The target was a putative cadmium-transporting ATPase from Eubacteriales, possibly a single domain of it: MKKIYALENVTCTHCAQVTEAHVNSLTGVTSAMVSFKLKKLTVNMDDDKEAEIDSQIQKILAKPFYCKNCPNR

The starting design was an 87-residue minibinder: SMMLKKKRKAKKIVNKGKKIIKKGKEPKKNRKKFKKLMKKMAPLLYEILPPAIQKEHGDAYIAKALRIAKRPSDEGLEQIMEIIDNV

Computed backbone of the complex, before any changes:
């Protein structure tokens, strides 16, 4: 199944790419892609793991987008 | 400058990848060509990053190019173009 998440708090393109990589590492995620321009994360996942994956993604997105070395902060 | 040359090379690869995606014939041959292009893209995405970002996040950019190699898409190539334009 496919779900789209809003990235309204993201201010750094590099943090967005780290988020994409983190979501792609989750078990049951088949692909994930971030768009900084559109402020969205598109995730394809196994249908039978949706609830678990959604909970993990919400936790990742709830964290402040902070990077010590990010030039765009 | 060398950085501008690397960005131009990366943009050229994006455009070649877009042409491959639009072709509908010989999917295995086109997938092989696309994978080769994205393997070339991976180090370029790393090299155009500022040094501090290379250290902290460089692997994420290499992994992105390799994920797109596995699942070619116009959206993936547009994301790469956005990276090139905004580093």
């Amino acid at each position: 199944m496919k779900k789209i998440y809003a990235l309204e708090n993201v201010t750094c393109t590099h943090c967005a790419q780290v988020t994409e990589a983190h979501v792609n590492s989750l078990t049951g995620v088949t692909s994930a892609m971030v768009s900084f321009k559109l402020k969205k994360l598109t995730v394809n996942m196994d249908d039978d793991k949706e609830a678990e994956i959604d909970s993990q993604i919400q936790k990742i997105l709830a964290k402040p987008f902070y990077c010590k070395n990010c030039p765009n902060r | 400058s060398m950085m501008l040359k690397k960005k131009r090379k990366a943009k050229k690869i994006v455009n070649k990848g877009k042409k491959i995606i639009k072709k509908g014939k010989e999917p295995k041959k086109n997938r092989k060509k696309f994978k080769k292009l994205m393997k070339k893209m991976a180090p370029l995405l790393y090299e155009i990053l500022p040094p501090a970002i290379q250290k902290e996040h460089g692997d994420a950019y290499i992994a992105k190019a390799l994920r797109i190699a596995k699942r070619p898409s116009d959206e993936g190539l547009e994301q790469i173009m956005e990276i090139i334009d905004n580093v």

The site comprised a helical stretch of the target from Thr13 to Asn24, a strand bearing Met33, and nearby loops. Binder helix 4 lay against the helical stretch, helix 3 and the following loop reached target His14 and Asn69, and helix 5 met the strand. All structures and effects of substitutions were computed predictions, not measurements.

## Round 1

Ala60 to His was predicted to worsen binding. In binder helix 4, Ala60 had rested against target Val18. The variant could not be placed reliably on the target, perhaps because a polar ring suited this nonpolar spot poorly. The starting design was kept.

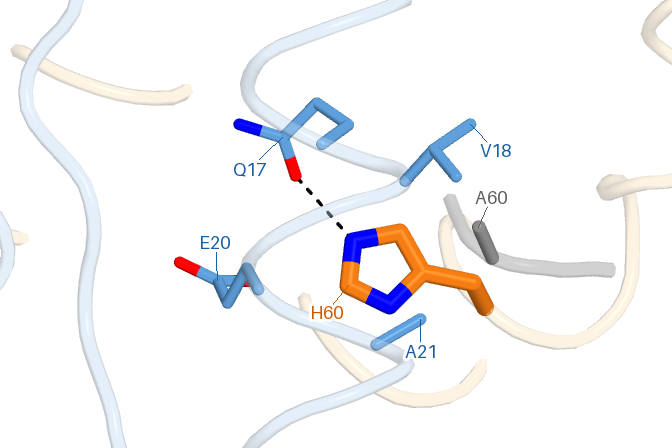
Ala60 to His, with the old side chain gray, the new one orange, and target Gln17, Val18, Glu20 and Ala21 blue. Each close-up shows one of several predicted models, with close polar atoms joined by dashes; some don't hold up in repeat predictions, and the text doesn't count them.

## Round 2

With Arg71 to Gln present, the binder's hold was expected to stay about the same. The loop arginine had hydrogen-bonded to the backbone of target Thr30 and touched Ser31, whereas glutamine only grazed them. Those contacts therefore seemed to contribute little. The substitution was not retained.

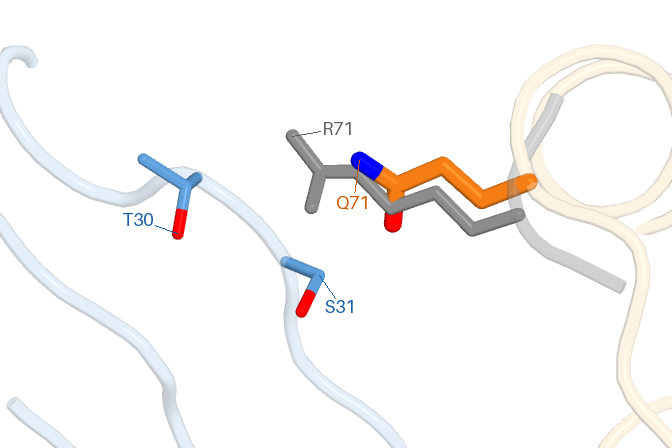
Arg71 to Gln beside target Thr30 and Ser31.

## Round 3

Ala52 to His, Tyr61 to Thr and Gln79 to Ala together yielded a far looser predicted binder. The original residues had contacted target Asn69, His14 and Gln17, and Met33, respectively, with the tyrosine hydrogen-bonding to His14. No dependable complex emerged to apportion the loss, and all were discarded.

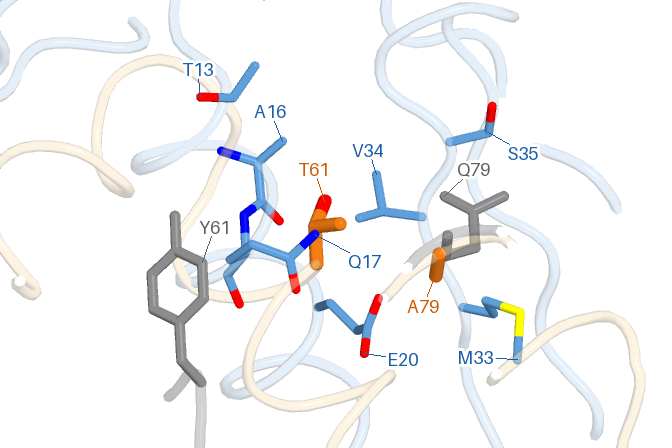
Gln79 to Ala and Tyr61 to Thr, overlaid on the earlier pose, with target Thr13, Gln17, Glu20 and Met33.

## Round 4

Glu56 to Leu, His57 to Asn and Ala60 to Leu likely left modelled binding neither tighter nor looser. Leu56 gave up a hydrogen bond to target Asn69, and Asn57 lost target Val18 and Cys67 but hydrogen-bonded to His14. Leu60 reached target Ala21 as well as Val18. Gains may have offset losses, and the starting design stayed.

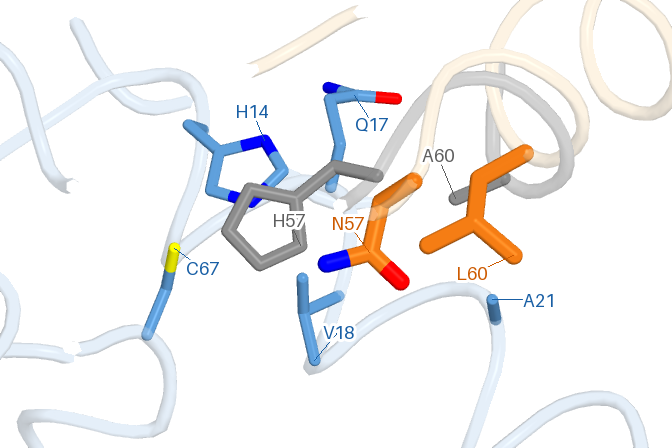
His57 to Asn and Ala60 to Leu with target His14, Val18, Ala21 and Cys67.

## Round 5

For Lys64 to Leu, Arg67 to His and Ile83 to Gln, binding was expected to fall. Binder Lys64 and Arg67 had formed salt bridges with target Glu20, while Ile83 had just brushed target Gln17. Losing positive charge opposite the acid was a plausible cause, but the substitutions were not separated and the variant's placement was uncertain. None was kept.

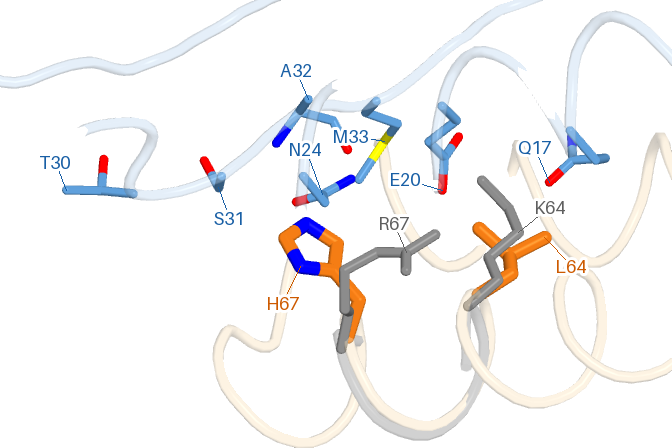
Arg67 to His and Lys64 to Leu, overlaid on the earlier pose, with target Gln17, Glu20 and Asn24.

## Round 6

Set against the starting design, the Ala60 to Ile variant was predicted to bind more tightly. Alanine had reached only target Val18, but isoleucine also met Gln17 and Ala21, suggesting that its branched, nonpolar side chain filled spare room along the target helix. Binder Lys64 gained a hydrogen bond to target Gln17, and binder Asn86 a contact with target Thr13, although binder Arg67 lost some packing against target Glu20. This became the best design so far.

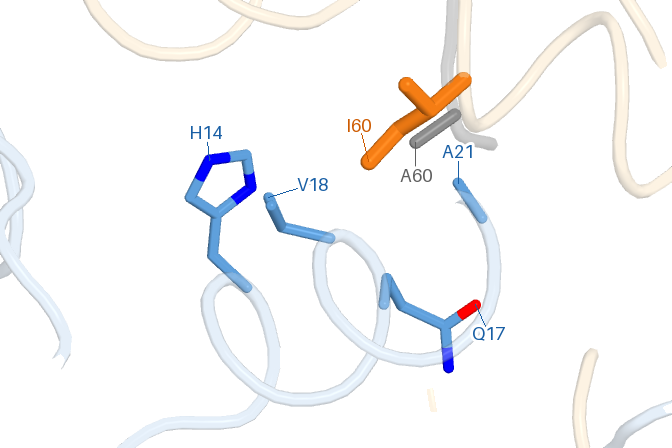
Ala60 to Ile with target His14, Gln17, Val18 and Ala21.

## Round 7

The computed consequence of Glu75 to Lys was poorer binding. In binder helix 5, lysine made fuller contact with target Met33 than glutamate had, but it came close to target Lys2, and repulsion between like charges may have outweighed that gain. Binder Gln79 also lost touch with target Ser35. Glu75 was retained.

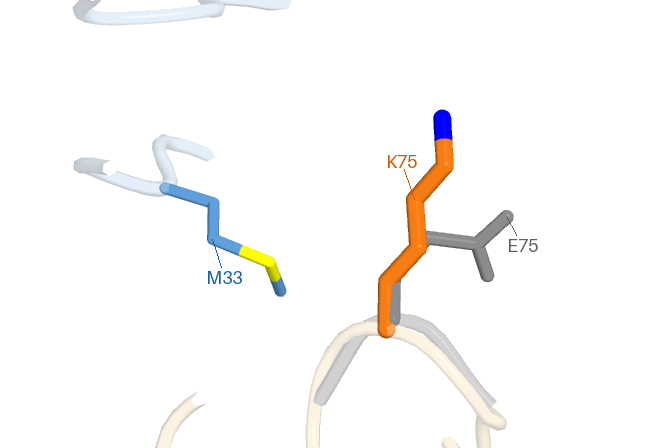
Glu75 to Lys beside target Met33.

## Round 8

With Ala52 to Ile in place, the predicted hold on the target was essentially unchanged. Either side chain at this helix 3 position lay against target Asn69, so the added bulk apparently found no new partner. Ala52 was kept.

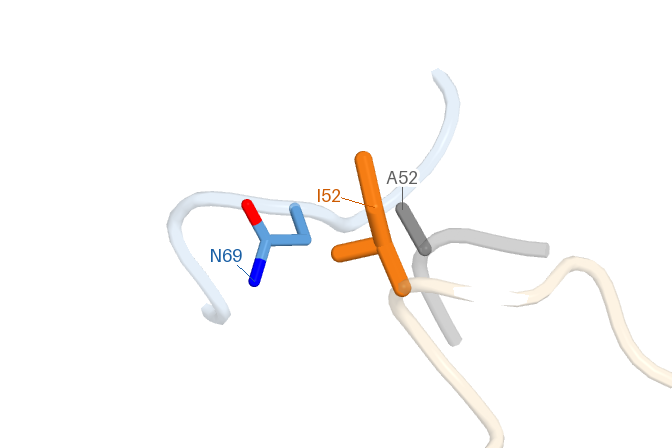
Ala52 to Ile beside target Asn69.

## Round 9

Tyr61 to Phe, Arg67 to Tyr and Gln79 to Met, applied together, gave much looser modelled binding. They removed the hydroxyl able to bond with target His14, the charge paired with target Glu20, and the amide side chain beside target Met33 and Ser35. The complex was too uncertain to show which mattered most, and the set was dropped.

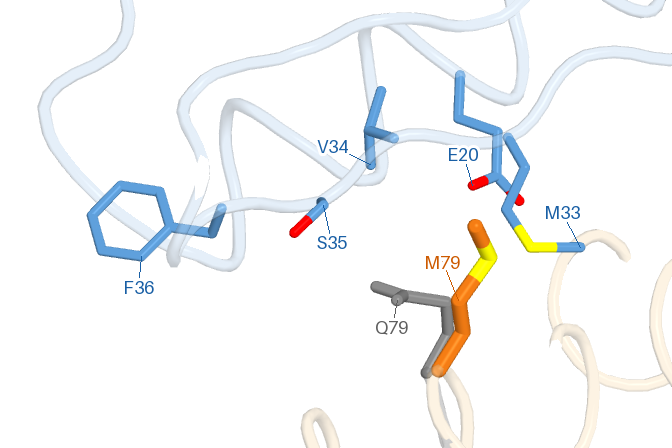
Gln79 to Met, overlaid on the earlier pose, with target Glu20, Met33, Val34 and Ser35.

## Round 10

Gly76 to Ile likely made a looser binder than the best design so far, according to the prediction. Isoleucine in helix 5 pressed against target Met33, which glycine had scarcely reached. Binder Gln79 gained hydrogen bonds but lost target Ser35, and binder Arg67 lost target Asn24. These mixed changes did not clearly explain the decline, and glycine stayed.

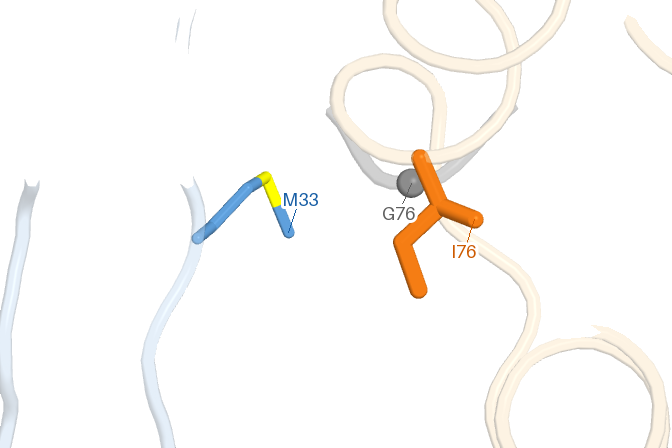
Gly76 to Ile beside target Met33.

## Round 11

For Tyr61 to Asn, binding was expected to fall sharply. The helix 4 tyrosine had hydrogen-bonded to target His14 and lain against Gln17. Asparagine, although polar, was probably too short to do the same, and the variant had no reliable bound position. Tyr61 was retained.

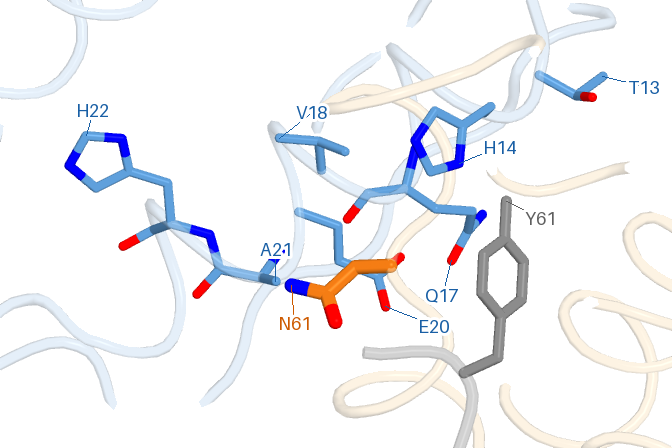
Tyr61 to Asn, overlaid on the earlier pose, with target His14, Gln17 and Val18.

## Round 12

Compared with the best design so far, the variant carrying Glu56 to Asp, Ile60 to Lys and Gln79 to Asp was predicted to bind far more weakly. It shortened the side chain bonded to target Asn69 and put charges where the binder had met target Val18 and Met33. Burying charge against nonpolar groups may have been costly, but no trustworthy structure confirmed this. The set was rejected.

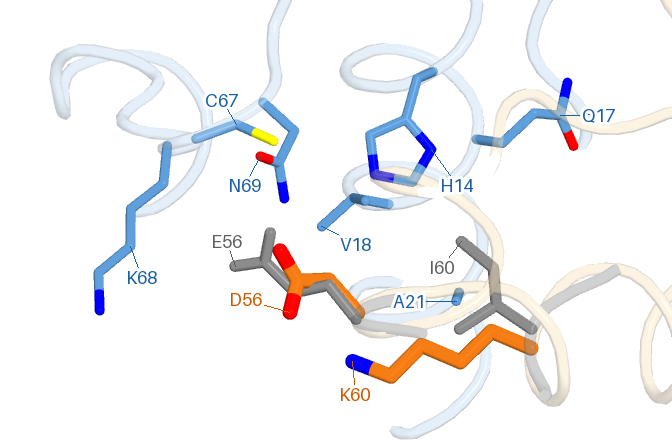
Ile60 to Lys and Glu56 to Asp, overlaid on the earlier pose, with target Gln17, Val18, Ala21 and Asn69.

## Round 13

The joint consequence of Glu56 to Asn, Glu75 to Phe and Glu82 to Leu was far worse predicted binding. Glu56 had hydrogen-bonded to target Asn69, and Glu75 had skimmed target Met33. Glu82 had bonded to the backbone of target Phe36 and Lys37, which a leucine side chain could not do. That was only one candidate cause, since the variant could not be positioned with confidence. All the glutamates stayed.

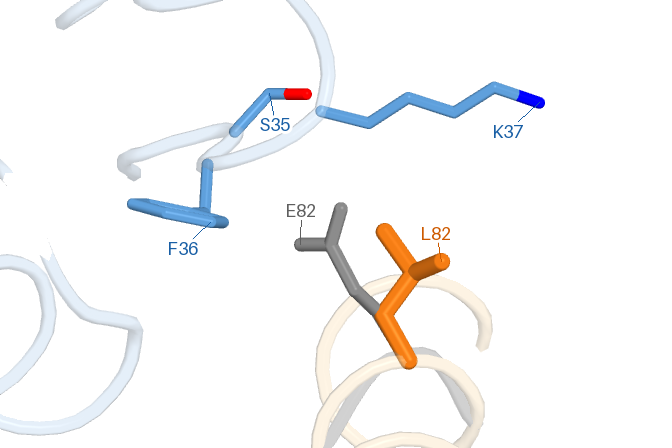
Glu82 to Leu, overlaid on the earlier pose, with target Ser35, Phe36 and Lys37.

## Round 14

Provided Val87 to Gln was present, the binder's hold was expected to tighten. Valine, the binder's last residue, had made no consistent contact, and glutamine only just reached target His14. So light a touch did not explain the gain, but the substitution was carried forward.

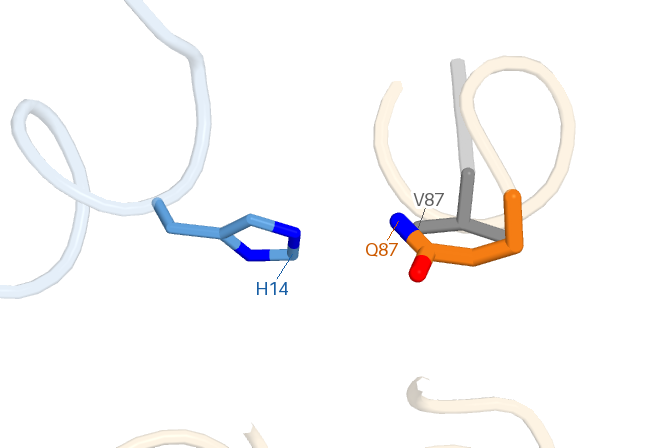
Val87 to Gln beside target His14.

## Round 15

Arg67 to Val yielded a looser predicted binder. Short, uncharged valine kept neither the salt bridge to target Glu20 nor the contact with Asn24, and the binder's hydrogen bonds to target Asn69 and Thr30 also disappeared. New bonds from binder Gln79 to target Glu20 and Val34 apparently did not compensate. Arg67 was retained.

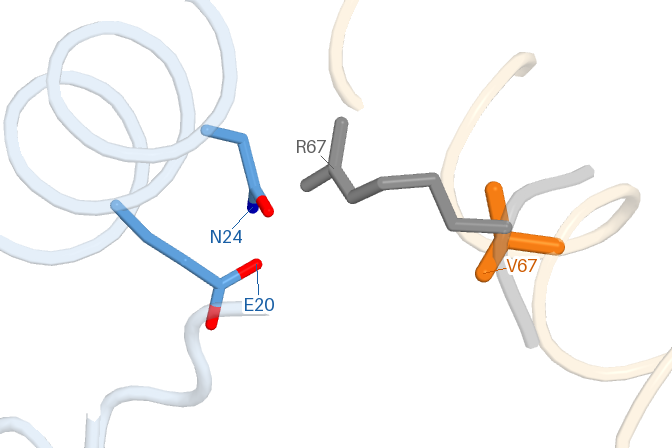
Arg67 to Val with target Glu20 and Asn24.

## Round 16

Ile53 to Arg, Arg71 to Ala and Gln79 to Ser likely made modelled binding far tighter than in the best design so far. Arg53, in helix 3, stayed against target His14 and exchanged Asn69 for Pro71. Ala71 gave up the bond to target Thr30, and Ser79 kept target Met33 but not Ser35.

Binder Glu56 also left target Asn69, forming a backbone hydrogen bond to His14 and resting against Phe65, while binder Tyr61 added packing against His14. A closer fit around this target histidine may have driven the gain, though no single substitution could be credited. All three were carried forward.

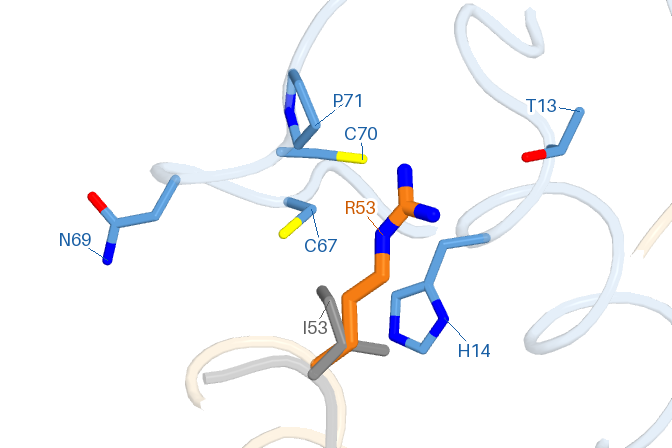
Ile53 to Arg with target His14, Asn69 and Pro71.

## Round 17

For Glu56 to Lys, Ile60 to Met and Arg67 to Val, binding was expected to fall steeply. Methionine preserved the contacts with target Gln17, Val18 and Ala21, but Lys56 lost target His14 and Phe65, and Val67 lost target Glu20 and Asn24. Valine alone had been unfavorable in round 15, so it probably contributed here. None was kept.

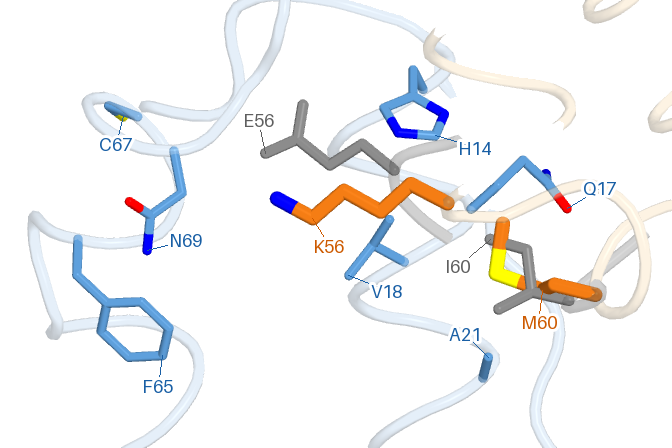
Ile60 to Met and Glu56 to Lys with target His14, Gln17, Val18, Ala21 and Phe65.

## Round 18

Against the best design so far, the Tyr61 to Ala variant was predicted to bind much more weakly. Alanine lost the tyrosine's contacts with target His14 and Gln17. Binder Glu56 also parted from target His14 and Phe65, and binder His57 from target Val18, suggesting that the ring helped seat the neighboring loop. Tyr61 stayed.

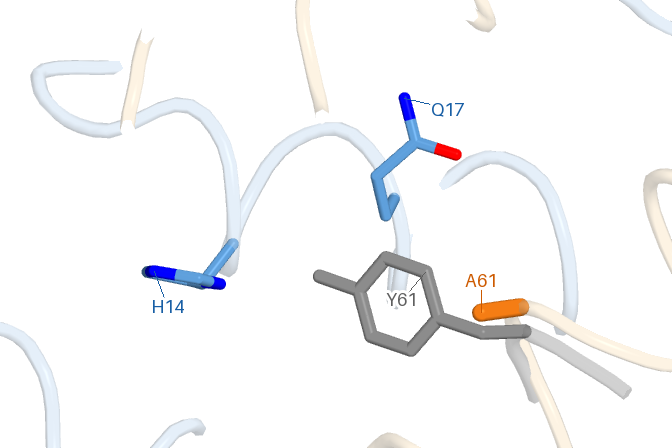
Tyr61 to Ala with target His14 and Gln17.

## Round 19

Arg67 to Tyr greatly worsened computed binding. Tyrosine hydrogen-bonded to target Glu20 and Asn24 but could not form arginine's salt bridge, and the binder loop bearing Glu56 and His57 lost contacts with target His14 and Phe65. Neutral hydrogen bonds thus appeared a poor replacement for charge here, and the substitution was rejected.

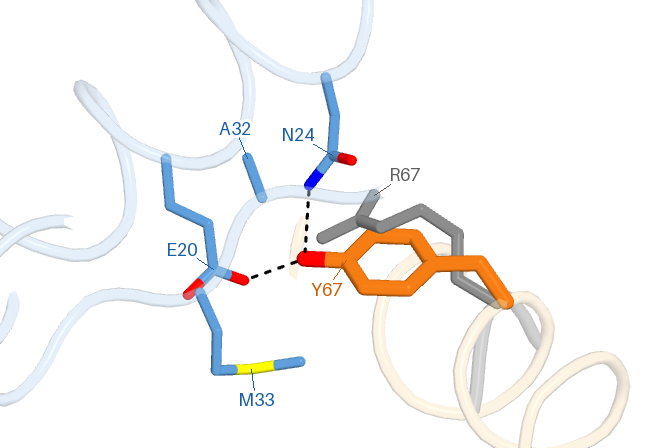
Arg67 to Tyr with target Glu20, Asn24, Ala32 and Met33.

## The resulting design and the target's preferences

The best design overall came from round 16, and its predicted binding was far better than that of the start, with a confidently modelled interface. It carried Ile53 to Arg, Ala60 to Ile, Arg71 to Ala, Gln79 to Ser and Val87 to Gln.

Its sequence was: SMMLKKKRKAKKIVNKGKKIIKKGKEPKKNRKKFKKLMKKMAPLLYEILPPARQKEHGDIYIAKALRIAKAPSDEGLESIMEIIDNQ

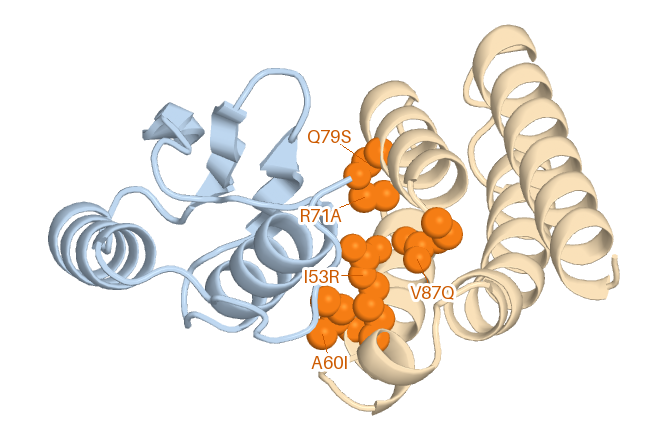
The whole final complex, with the target pale blue, the binder pale orange and the side chains differing from the start as orange spheres.

The predictions favored an interface centered on binder helix 4. They preferred nonpolar isoleucine at position 60 against target Val18 and Ala21, a tyrosine at 61 able to span target His14 and Gln17, and a long, positive side chain at 67 opposite target Glu20. Binder Lys64 paired with the same acid, although it was never changed alone.

Around this core, binder Arg53, Glu56 and His57 covered target His14, Val18, Phe65 and Pro71. Binder Ser79 met target Met33, and binder Glu82 bonded to the backbone of target Phe36 and Lys37. Support for these choices came only from combined substitutions. Glutamine was favored at binder position 87 for unclear reasons, while positions 52 and 71 tolerated the single changes tried.

The predictions argued against shrinking binder Tyr61, neutralizing Arg67, or placing histidine at 60, lysine at 75 or bulky isoleucine at 76. Added contact with target Met33 was not in itself enough to improve predicted binding.